# Shaping a Nanobody to the Face of Cas2

## The site and the starting design

Phe98 is the residue to picture first: a large aromatic ring near the end of the target's chain, next to Val99 and Leu100. The target is Cas2, a CRISPR-associated endoribonuclease from Microvenator marinus. Around this greasy tail lie very different neighbors. Asp23 and Glu26 bring negative charge, Arg51 and Lys55 bring positive charge, and Cys27, Phe31, Leu44 and Leu52 offer nonpolar surface. A binder has to suit all of them at once.

No laboratory affinity measurement supports anything below; the structures and the binding outcomes alike are computed predictions.

Target sequence, numbered along the chain as shown: MMRIGINRIIITYDICDDSRRTDIFECLKGFGEHIQYSVFCVELNEISMTRLQAKLAELIQHDEDQVLFFDLGPVQGRGSNAVTAIGKPFKAGTRRAFVL

The binder is a nanobody, a single antibody domain that grips mainly with three loops, CDR1, CDR2 and CDR3. Its residues are also numbered straight along the chain, not by an antibody scheme.

Starting binder sequence: QVQLQESGGGLVQAGGSLRLSCAASGSTRRINYMGWYRQAPGKEREQVAGINFLDETYYADSVKGRFTISRDNDTVYLQMNSLKPEDTAVYYCAASRLGFARYASDMDYWGQGTQVTVSS

The predicted pose of the binder on its target:
């Protein structure tokens, strides 16, 4: 199978219900860095991102909630320097999902 | 609430194989990680293998190449080949709402355990 490259992606979410918001947080915790309230940075290949999107879609209420995915590009490319911060520095280190 | 039911333990001779199963029931859509831990008498409980909803897998070094974890919906399997007496332990299924779970303390649900005994 052809291996797909790894992109850095910022995930933001606005979830109307406290229980569903916790579900989203717990799902994302461990895949990426929790960098702000309701903001995660993940580094995943396209296949894993598609699976993550499908999982998050199961957890949200589609007419009330929103999840946004900002694809910053390859980790060894555009994604490496895509984020500029003021104040506390952006923490680039991430927990990655398990690798086969 | 989630309930985990293990099956497939037993007695087997060294070099043999066993397949453990763990069926999750209840509010399972929140489960993002399932895995197997084991505890031998007089030893610390240790992680054996794990799998998340992305089908990414983890194996302890002591079982790599011999054990295979897989899942089918809410059921997780542990295929154990080339079993050794050192694999004798109670095997526990565990599940977490976290997408990646490193420690036993990260687990939200535990099964009651199933005995695996490997004889010489």
């Amino acid at each position: 199978m052809m291996r797909i490259g790894i992109n850095r992606i910022i995930i933001t979410y606005d979830i109307c219900d406290d229980s569903r918001r916790t579900d989203i947080f717990e799902c994302l915790k461990g895949f990426g860095e929790h960098i702000q309230y309701s903001v995660f940075c993940v580094e995943l290949n396209e296949i894993s991102m598609t699976r993550l999107q499908a999982k998050l879609a199961e957890l949200i209420q589609h007419d009330e909630d929103q999840v946004l995915f900002f694809d910053l590009g390859p980790v060894q490319g555009r994604g490496s320097n895509a984020v500029t911060a003021i104040g506390k520095p952006f923490k680039a280190g991430t927990r990655r999902a398990f690798v086969l | 609430q989630v309930q985990l039911q293990e099956s497939g333990g037993g007695l087997v001779q060294a070099g043999g194989s066993l397949r453990l199963s763990c069926a999750a029931s209840g509010s399972t859509r929140r489960i993002n990680y399932m895995g197997w831990y084991r505890q031998a008498p007089g030893k610390e409980r240790e992680q054996v293998a794990g799998i998340n909803f992305l089908d990414e897998t983890y194996y302890a070094d002591s079982v790599k190449g011999r054990f295979t974890i897989s899942r089918d919906n809410d059921t997780v399997y542990l295929q154990m080949n080339s079993l050794k007496p050192e694999d004798t332990a109670v095997y526990y299924c565990a599940a977490s709402r976290l997408g990646f779970a490193r420690y036993a303390s990260d687990m939200d649900y535990w099964g009651q355990g199933t005995q695996v005994t490997v004889s010489s």

In the starting model, CDR1 lies near target residues Asp23, Cys27 and Lys55, CDR2 reaches over Phe31, Arg51 and Phe98, and CDR3 meets Glu26, Lys29 and Gly30. Each round below tests one or two mutations on the working design, the best version so far.

## CDR1, between Phe98 and Lys55

The first round makes Tyr33→Phe in CDR1. Predicted annotation for the mutation: affinity-enhancing. Tyr33 packs against the target's Phe98, and Phe33 keeps that contact. The only thing removed is a hydroxyl group, which has no modelled polar partner on the target, so a purely nonpolar ring probably suits Phe98 at least as well. Binder Arg29 also comes to rest on target Glu58. Phe33 joins the working design.

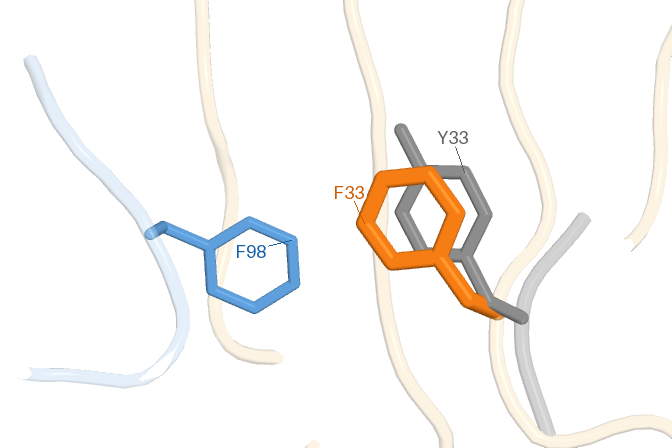
Tyr33→Phe beside target Phe98, with the old side chain in gray, the new one in orange and the target's residue in blue. Each close-up shows one of several predicted models, with close polar atoms joined by dashes; the text counts only contacts that most of the models share.

The next round makes Arg29→Ser, also in CDR1. Per the model, binding relative to the working design moves downward. Arg29 touches Lys55 through its backbone and lays its side chain on Glu58. Ser29 keeps the backbone hydrogen bond but loses the Glu58 contact, probably because its side chain is too short. A new salt bridge between binder Glu56 and target Arg95 does not make up the difference in the prediction. Arg29 stays.

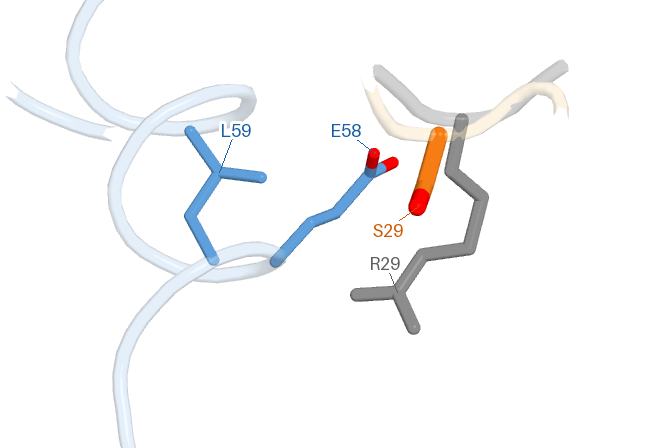
Arg29→Ser, shown with target Glu58 and Leu59.

## CDR2 and CDR3, from Arg51 to Glu26

This round makes two mutations in CDR2, Ile51→Lys and Leu54→Tyr. Basically, the pair pushes predicted binding sharply downward. Ile51 has no steady contact with the target. Leu54 does: it sits on Phe31 and Ser48, and its backbone hydrogen-bonds to Arg51. Neither new side chain can be placed reliably in the model. A bulkier ring may fit poorly where Leu54 sits, but with two changes made together, the drop cannot be assigned to either. The working design is unchanged.

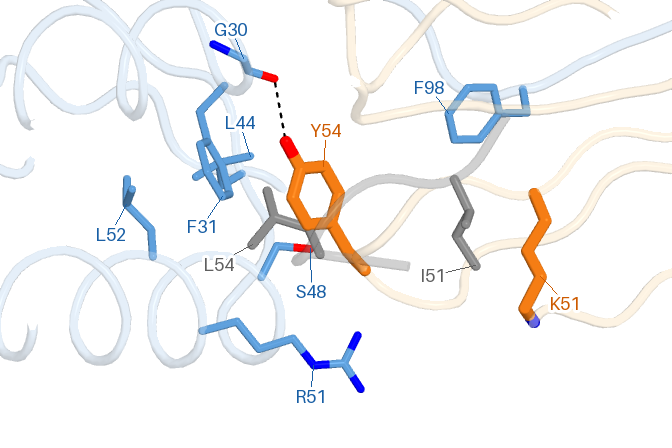
Ile51→Lys and Leu54→Tyr, near target residues Phe31, Ser48, Arg51 and Leu52.

Now CDR3, with Arg97→His. Computed against the working design, the outcome is negative for binding. Arg97 forms a salt bridge with the target's Glu26. His97 still rests against Glu26, but the salt bridge is gone. The likely reason is a weaker charge pairing: arginine is reliably positive, while histidine is often neutral. Arg97 is kept.

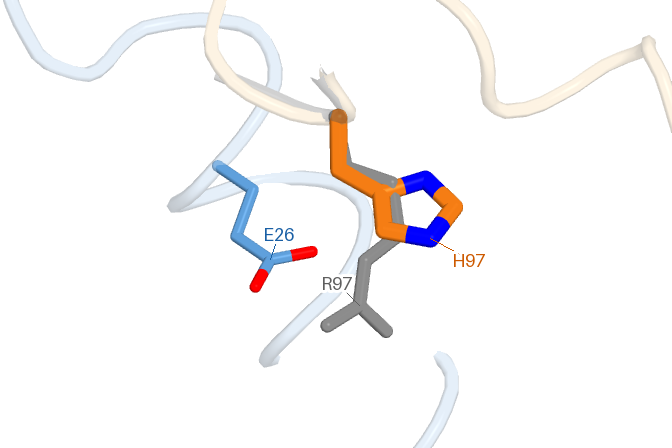
Arg97→His, facing target Glu26.

Back in CDR2, the mutation is Phe53→Glu. Under this change, the interface with the target is predicted to become weaker. Phe53 covers Cys27, Phe31, Leu52 and Lys55, a mostly nonpolar patch with one positive charge at its side. Glu53 has no dependable position in the model. An acid could in principle attract Lys55, but it gives up the aromatic surface that the rest of the patch favors, which probably costs more. Phe53 remains.

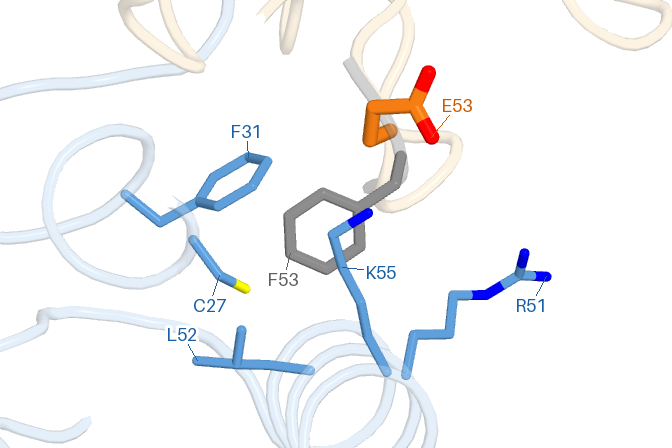
Phe53→Glu, near target Cys27, Phe31, Leu52 and Lys55.

## The charged pairs and Lys55

In CDR1, the mutation is Arg30→Asp. Predicted annotation: strongly affinity-reducing. Arg30 packs against target Asp23 and forms a salt bridge with it. Asp30 puts a negative charge where a positive one was, facing another negative charge, and the model cannot settle its side chain. Repulsion in place of attraction is the likely reason. The working design keeps Arg30.

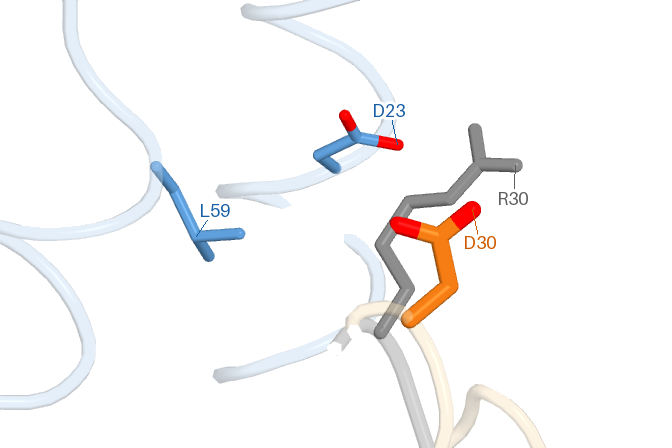
Arg30→Asp, shown with target Asp23 and Leu59.

CDR3 is tested again at the same position as before, this time with Arg97→Tyr. Per the model, binding relative to the working design moves far downward. The salt bridge from Arg97 to Glu26 has no replacement, because Tyr97 is not placed with any confidence. Tyrosine is large and can form hydrogen bonds, but it carries no positive charge to answer Glu26, which probably matters most here. Arg97 stays again.

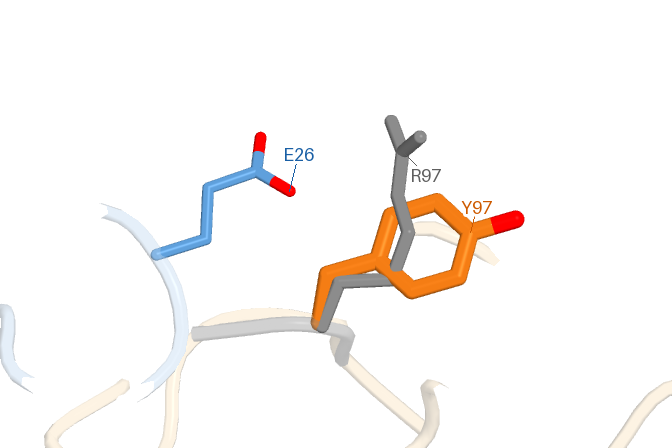
Arg97→Tyr, laid onto the earlier design's pose, beside target Glu26.

In CDR1, the mutation is Ile31→Leu. Basically, this pushes predicted binding far downward. The result is surprising, since the two side chains are equal in size and similarly nonpolar. Ile31's only listed contact is a hydrogen bond from its backbone to Lys55, and leucine has the same backbone. The model does lose confidence in where residue 31 sits, but the contacts do not explain so large a drop. Ile31 is retained.

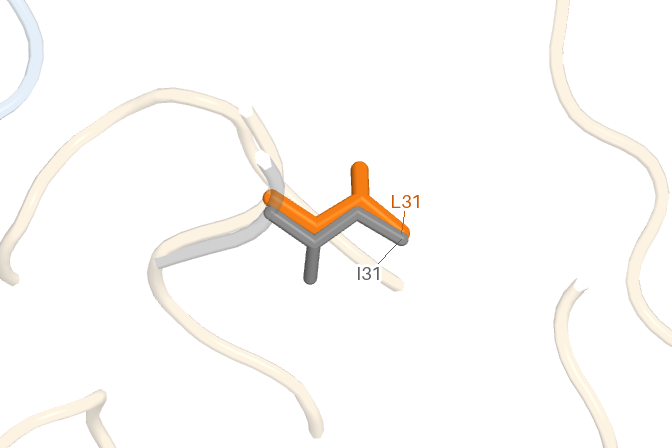
Ile31→Leu, with no target residue close enough to be drawn.

Position 97 in CDR3 comes up once more, with Arg97→Ile. Computed against the working design, the outcome is strongly negative for binding. The salt bridge to Glu26 is again left without a substitute, and Ile97 has no trustworthy placement. A nonpolar side chain cannot pair with an acid, so the same inference holds: this spot wants a positive charge. Arg97 is still in place.

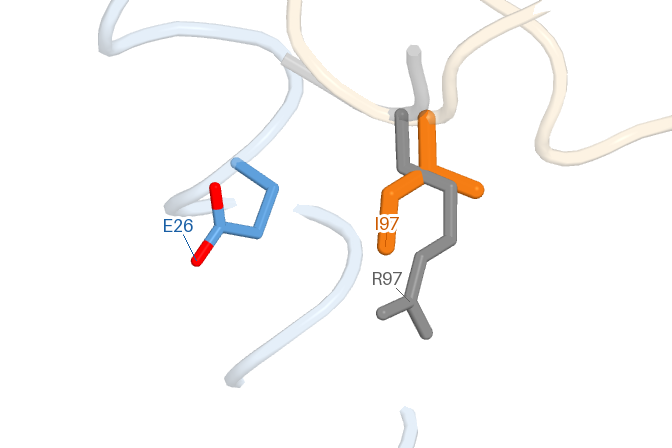
Arg97→Ile, beside target Glu26.

The CDR1 mutation here is Asn32→Phe. Under it, the interface with the target is predicted to become much weaker. Asn32 is small and polar; it packs on Cys27 and hydrogen-bonds to Lys55. Phe32 is larger, has no polar group on its side chain, and finds no well-defined position in the model. Losing the polar partner for Lys55 is the likeliest cost. Asn32 remains.

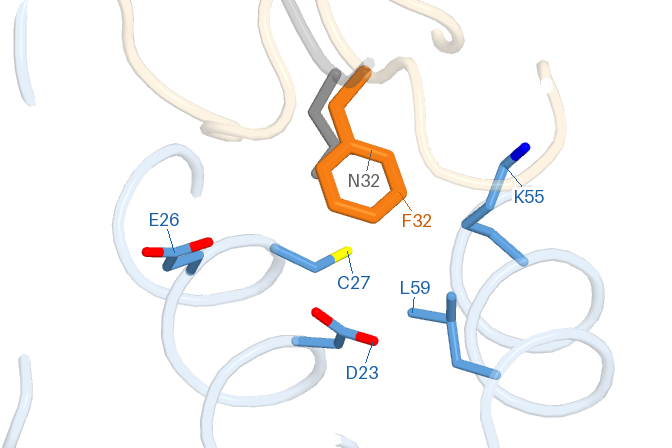
Asn32→Phe, near target Cys27 and Lys55, with Asp23, Glu26 and Leu59 also drawn.

## CDR2 along the target's tail

At the far side of CDR2, the mutation is Tyr58→Arg. Predicted annotation: affinity-reducing. Tyr58 packs along Phe98, Val99 and Leu100, the greasy end of the target. Arg58 cannot be positioned with confidence. Trading an aromatic ring for a charged side chain probably suits this nonpolar stretch poorly. Tyr58 stays.

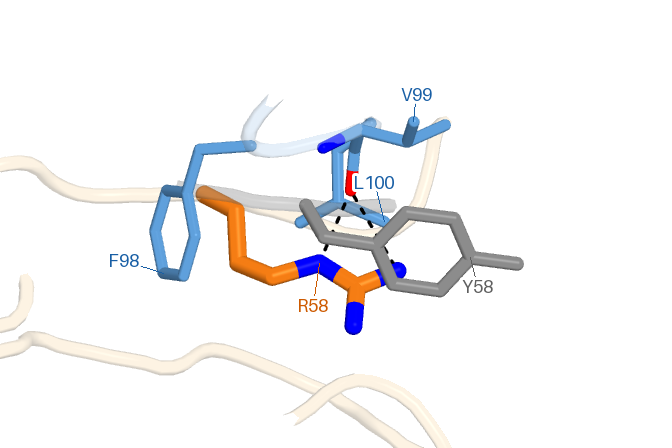
Tyr58→Arg, along target Phe98, Val99 and Leu100.

Two positions earlier in CDR2, the mutation is Glu56→Asp. Per the model, binding relative to the working design moves upward. The contacts alone would not suggest it. Glu56 forms a salt bridge with target Arg96, while the shorter Asp56 makes no steady contact. Arg29 also loses its hold on Glu58, and Tyr58 its packing on Phe98. The one gain is that Arg97 now packs on Glu26, which seems a small return for those losses. The reason for the improvement stays open. Asp56 is carried forward.

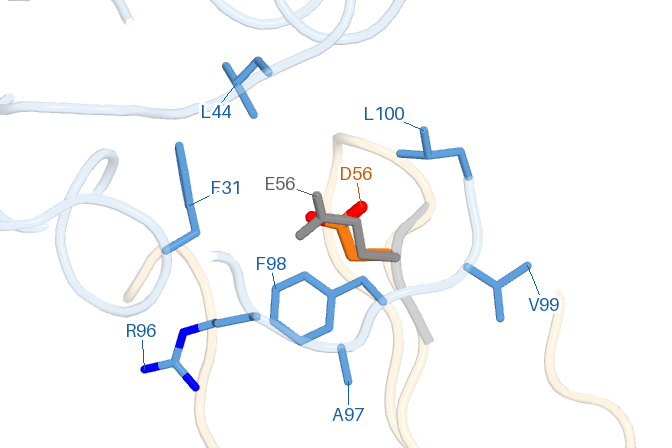
Glu56→Asp, near target Arg96, Phe98, Val99 and Leu100.

The neighboring mutation is Thr57→Ile. Basically, it pushes predicted binding nowhere. Thr57 only grazes Val99, and Ile57 does little more, brushing Phe98 and Val99. With so little contact before or after, a flat result is unsurprising. The working design keeps Thr57.

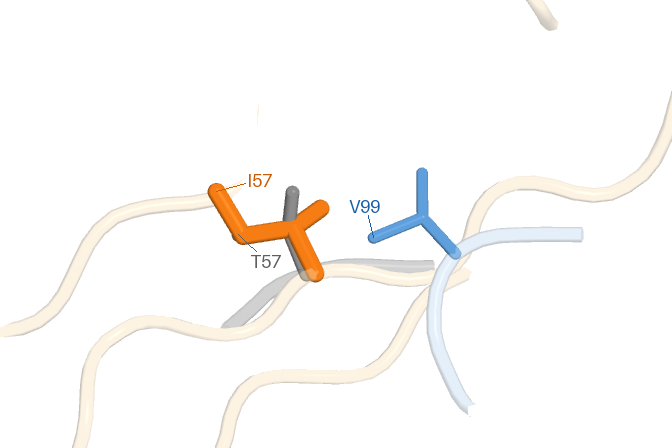
Thr57→Ile, beside target Val99.

This round pairs a CDR2 mutation, Asp56→Tyr, with one in CDR3, Leu98→Tyr. Computed against the working design, the outcome is positive for binding. At position 56 the contrast is plain: Asp56 has no steady contact, while Tyr56 packs on Leu44, Ser48, Phe98 and Leu100 and hydrogen-bonds to Ser48. An aromatic ring with a polar end seems well matched to this mixed surface. At position 98, tyrosine packs on Glu26 and Lys29 just as leucine did.

The surroundings shift too. Thr57 now hydrogen-bonds to the backbone of Val99 through its side chain, and their backbones bond to each other as well. Phe53 gains a backbone hydrogen bond to Arg51. In exchange, Arg29 and Ile31 lose their backbone bonds to Lys55, and Arg30 no longer packs on Asp23. Tyr56 has the richer set of new contacts, but the two mutations arrive together, so the gain belongs to the pair. Both are carried forward.

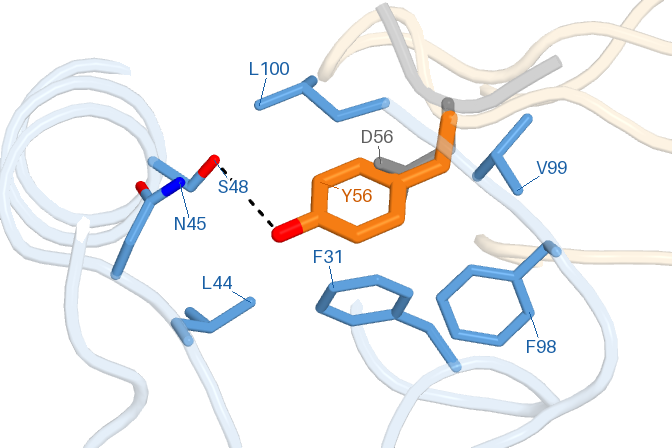
Asp56→Tyr, near target Leu44, Ser48, Phe98 and Leu100.

## Around Arg51 and the loop edges

This round makes two adjacent mutations in CDR2, Asp55→Tyr and Tyr56→Trp. Under them, the interface with the target is predicted to become neither stronger nor weaker. Asp55 has a salt bridge with Arg51; Tyr55 merely packs against it. Trp56 keeps the hydrogen bond to Ser48 and the packing on Leu44 and Leu100, but trades Phe98 for Phe31. Thr57's backbone bond to Val99 disappears, while Arg29 regains its backbone bond to Lys55. Gains and losses may roughly cancel. The working design keeps Asp55 and Tyr56.

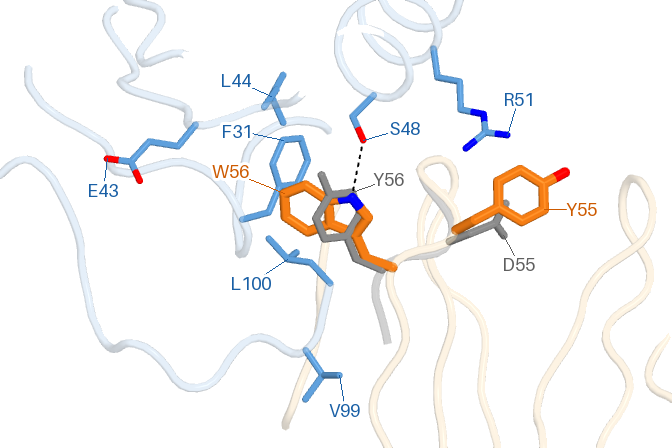
Asp55→Tyr and Tyr56→Trp, near target Phe31, Leu44, Ser48, Arg51 and Leu100.

Here Asp55→Tyr is made alone. Predicted annotation: affinity-reducing. Tyr55 again packs on Arg51 without the salt bridge, and both Phe53 and Leu54 lose their backbone hydrogen bonds to Arg51. Phe53 does settle on Phe31, and the binder's Arg71 is no longer crowded by the like charge of Arg51, but neither change rescues the prediction. The missing negative charge opposite Arg51 is the likely cause. Set beside the level result for the pair, this suggests that Trp56 offsets some of the cost of Tyr55. Asp55 remains.

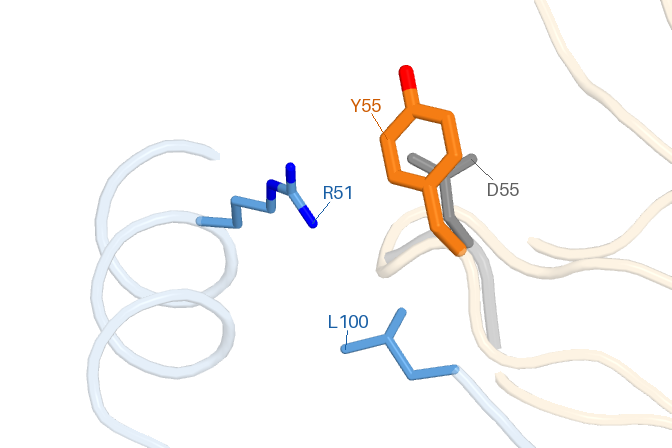
Asp55→Tyr, near target Arg51 and Leu100.

In CDR1, the mutation is Arg29→Leu. Per the model, binding relative to the working design moves neither up nor down. In this version Arg29 only grazes Lys55. Leu29 makes a backbone hydrogen bond to Lys55 and packs on Glu58 and Leu59, while Arg30 packs on Asp23 again. These added contacts bring no predicted gain, and the contacts do not say why. Together with the weaker Ser29, the result hints that side-chain size matters more here than charge. Arg29 stays.

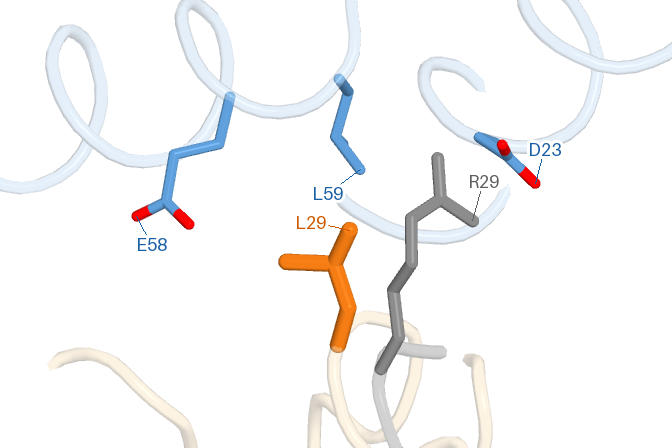
Arg29→Leu, near target Glu58 and Leu59, with Asp23 also drawn.

In CDR2, the mutation is Asn52→Gln. Basically, it pushes predicted binding far downward. Asn52 barely reaches Phe31, and Gln52, one carbon longer with the same polar group, has no reliable position. So slight a contact cannot account for so large a loss. Asn52 is kept.

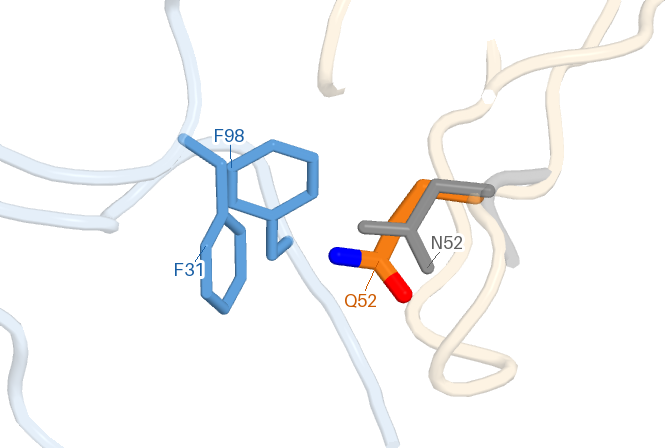
Asn52→Gln, shown with target Phe31 and Phe98.

This round makes Leu54→Tyr, now without any change at position 51. Computed against the working design, the outcome is strongly negative for binding. Leu54 packs on Phe31, Arg51 and Leu52 and hydrogen-bonds to Arg51 through its backbone. Tyr54 has no settled place in the model. The likely reason is size: the spot holds a compact nonpolar side chain, and a larger ring with a polar end appears not to fit. It also shows that this mutation is predicted to be harmful by itself, though the share of Ile51→Lys in the earlier pair remains unknown. Leu54 stays.

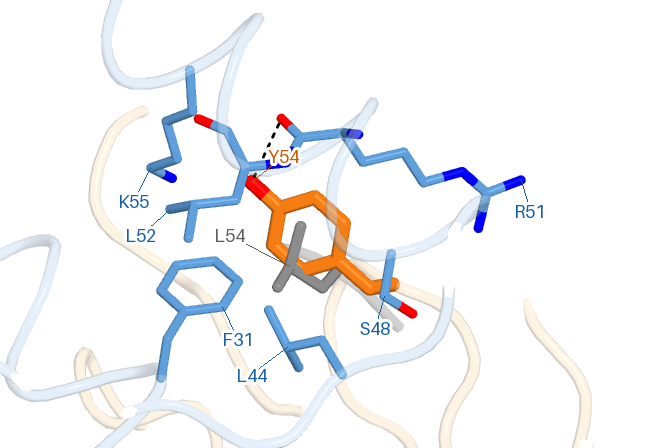
Leu54→Tyr, near target Phe31, Ser48, Arg51 and Leu52.

## The finished interface

The best design overall is the one carrying Phe33, Tyr56 and Tyr98. Its binding is predicted to be far stronger than that of the starting design, although the modelled interface earns only moderate confidence.

Best binder sequence: QVQLQESGGGLVQAGGSLRLSCAASGSTRRINFMGWYRQAPGKEREQVAGINFLDYTYYADSVKGRFTISRDNDTVYLQMNSLKPEDTAVYYCAASRYGFARYASDMDYWGQGTQVTVSS

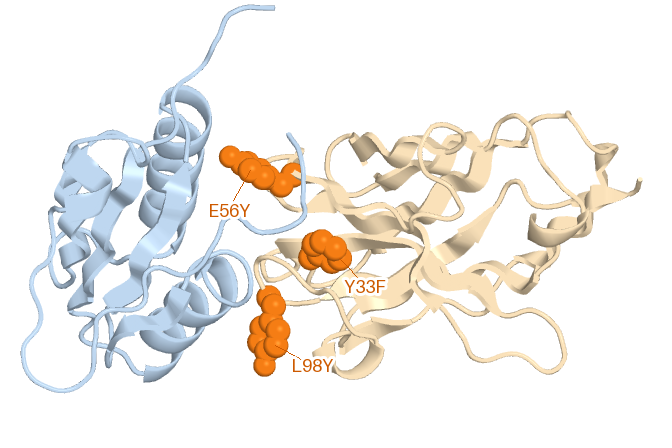
The whole complex, with the target in pale blue, the binder in pale orange, and the side chains that differ from the start as orange spheres.

## What this target wants from a binder

The predictions favor matching charge first. Arg97 faces Glu26, and histidine, tyrosine and isoleucine all score as weaker there, so a firmly positive side chain looks best. Arg30 does the same job opposite Asp23, though only a reversal to aspartate has been tried. On the other side, Asp55 answers Arg51. Replacing it with tyrosine alone is predicted to weaken binding, and a tryptophan at position 56 seems to compensate.

Between the charges, the target favors nonpolar side chains of the right size. Phe53 covers the patch around Cys27 and Leu52, where glutamate is a poor substitute. Leu54 should stay compact. Phe33 looks better than tyrosine against Phe98, and at position 58 the tested arginine looks worse than tyrosine.

Position 56 appears to favor an aromatic side chain that can also hydrogen-bond to Ser48. Tyrosine does this in the best design, but its benefit has not been separated from that of Tyr98. The earlier gain from aspartate is a reminder that contacts do not explain everything. Asn32, small and polar, suits Lys55 better than phenylalanine does.

Some positions call for caution. Ile31 and Asn52 tolerate even gentle changes badly in the predictions, for reasons the contacts do not reveal, so they are best left alone. Position 29 accepts leucine but not serine without a predicted loss. Thr57 looked replaceable before Tyr56 arrived; it now hydrogen-bonds to Val99, so that earlier result may no longer hold.

What to avoid, then, is a like charge facing Asp23, a lost positive charge at Glu26, a charged side chain on the nonpolar patches, and extra bulk at Leu54.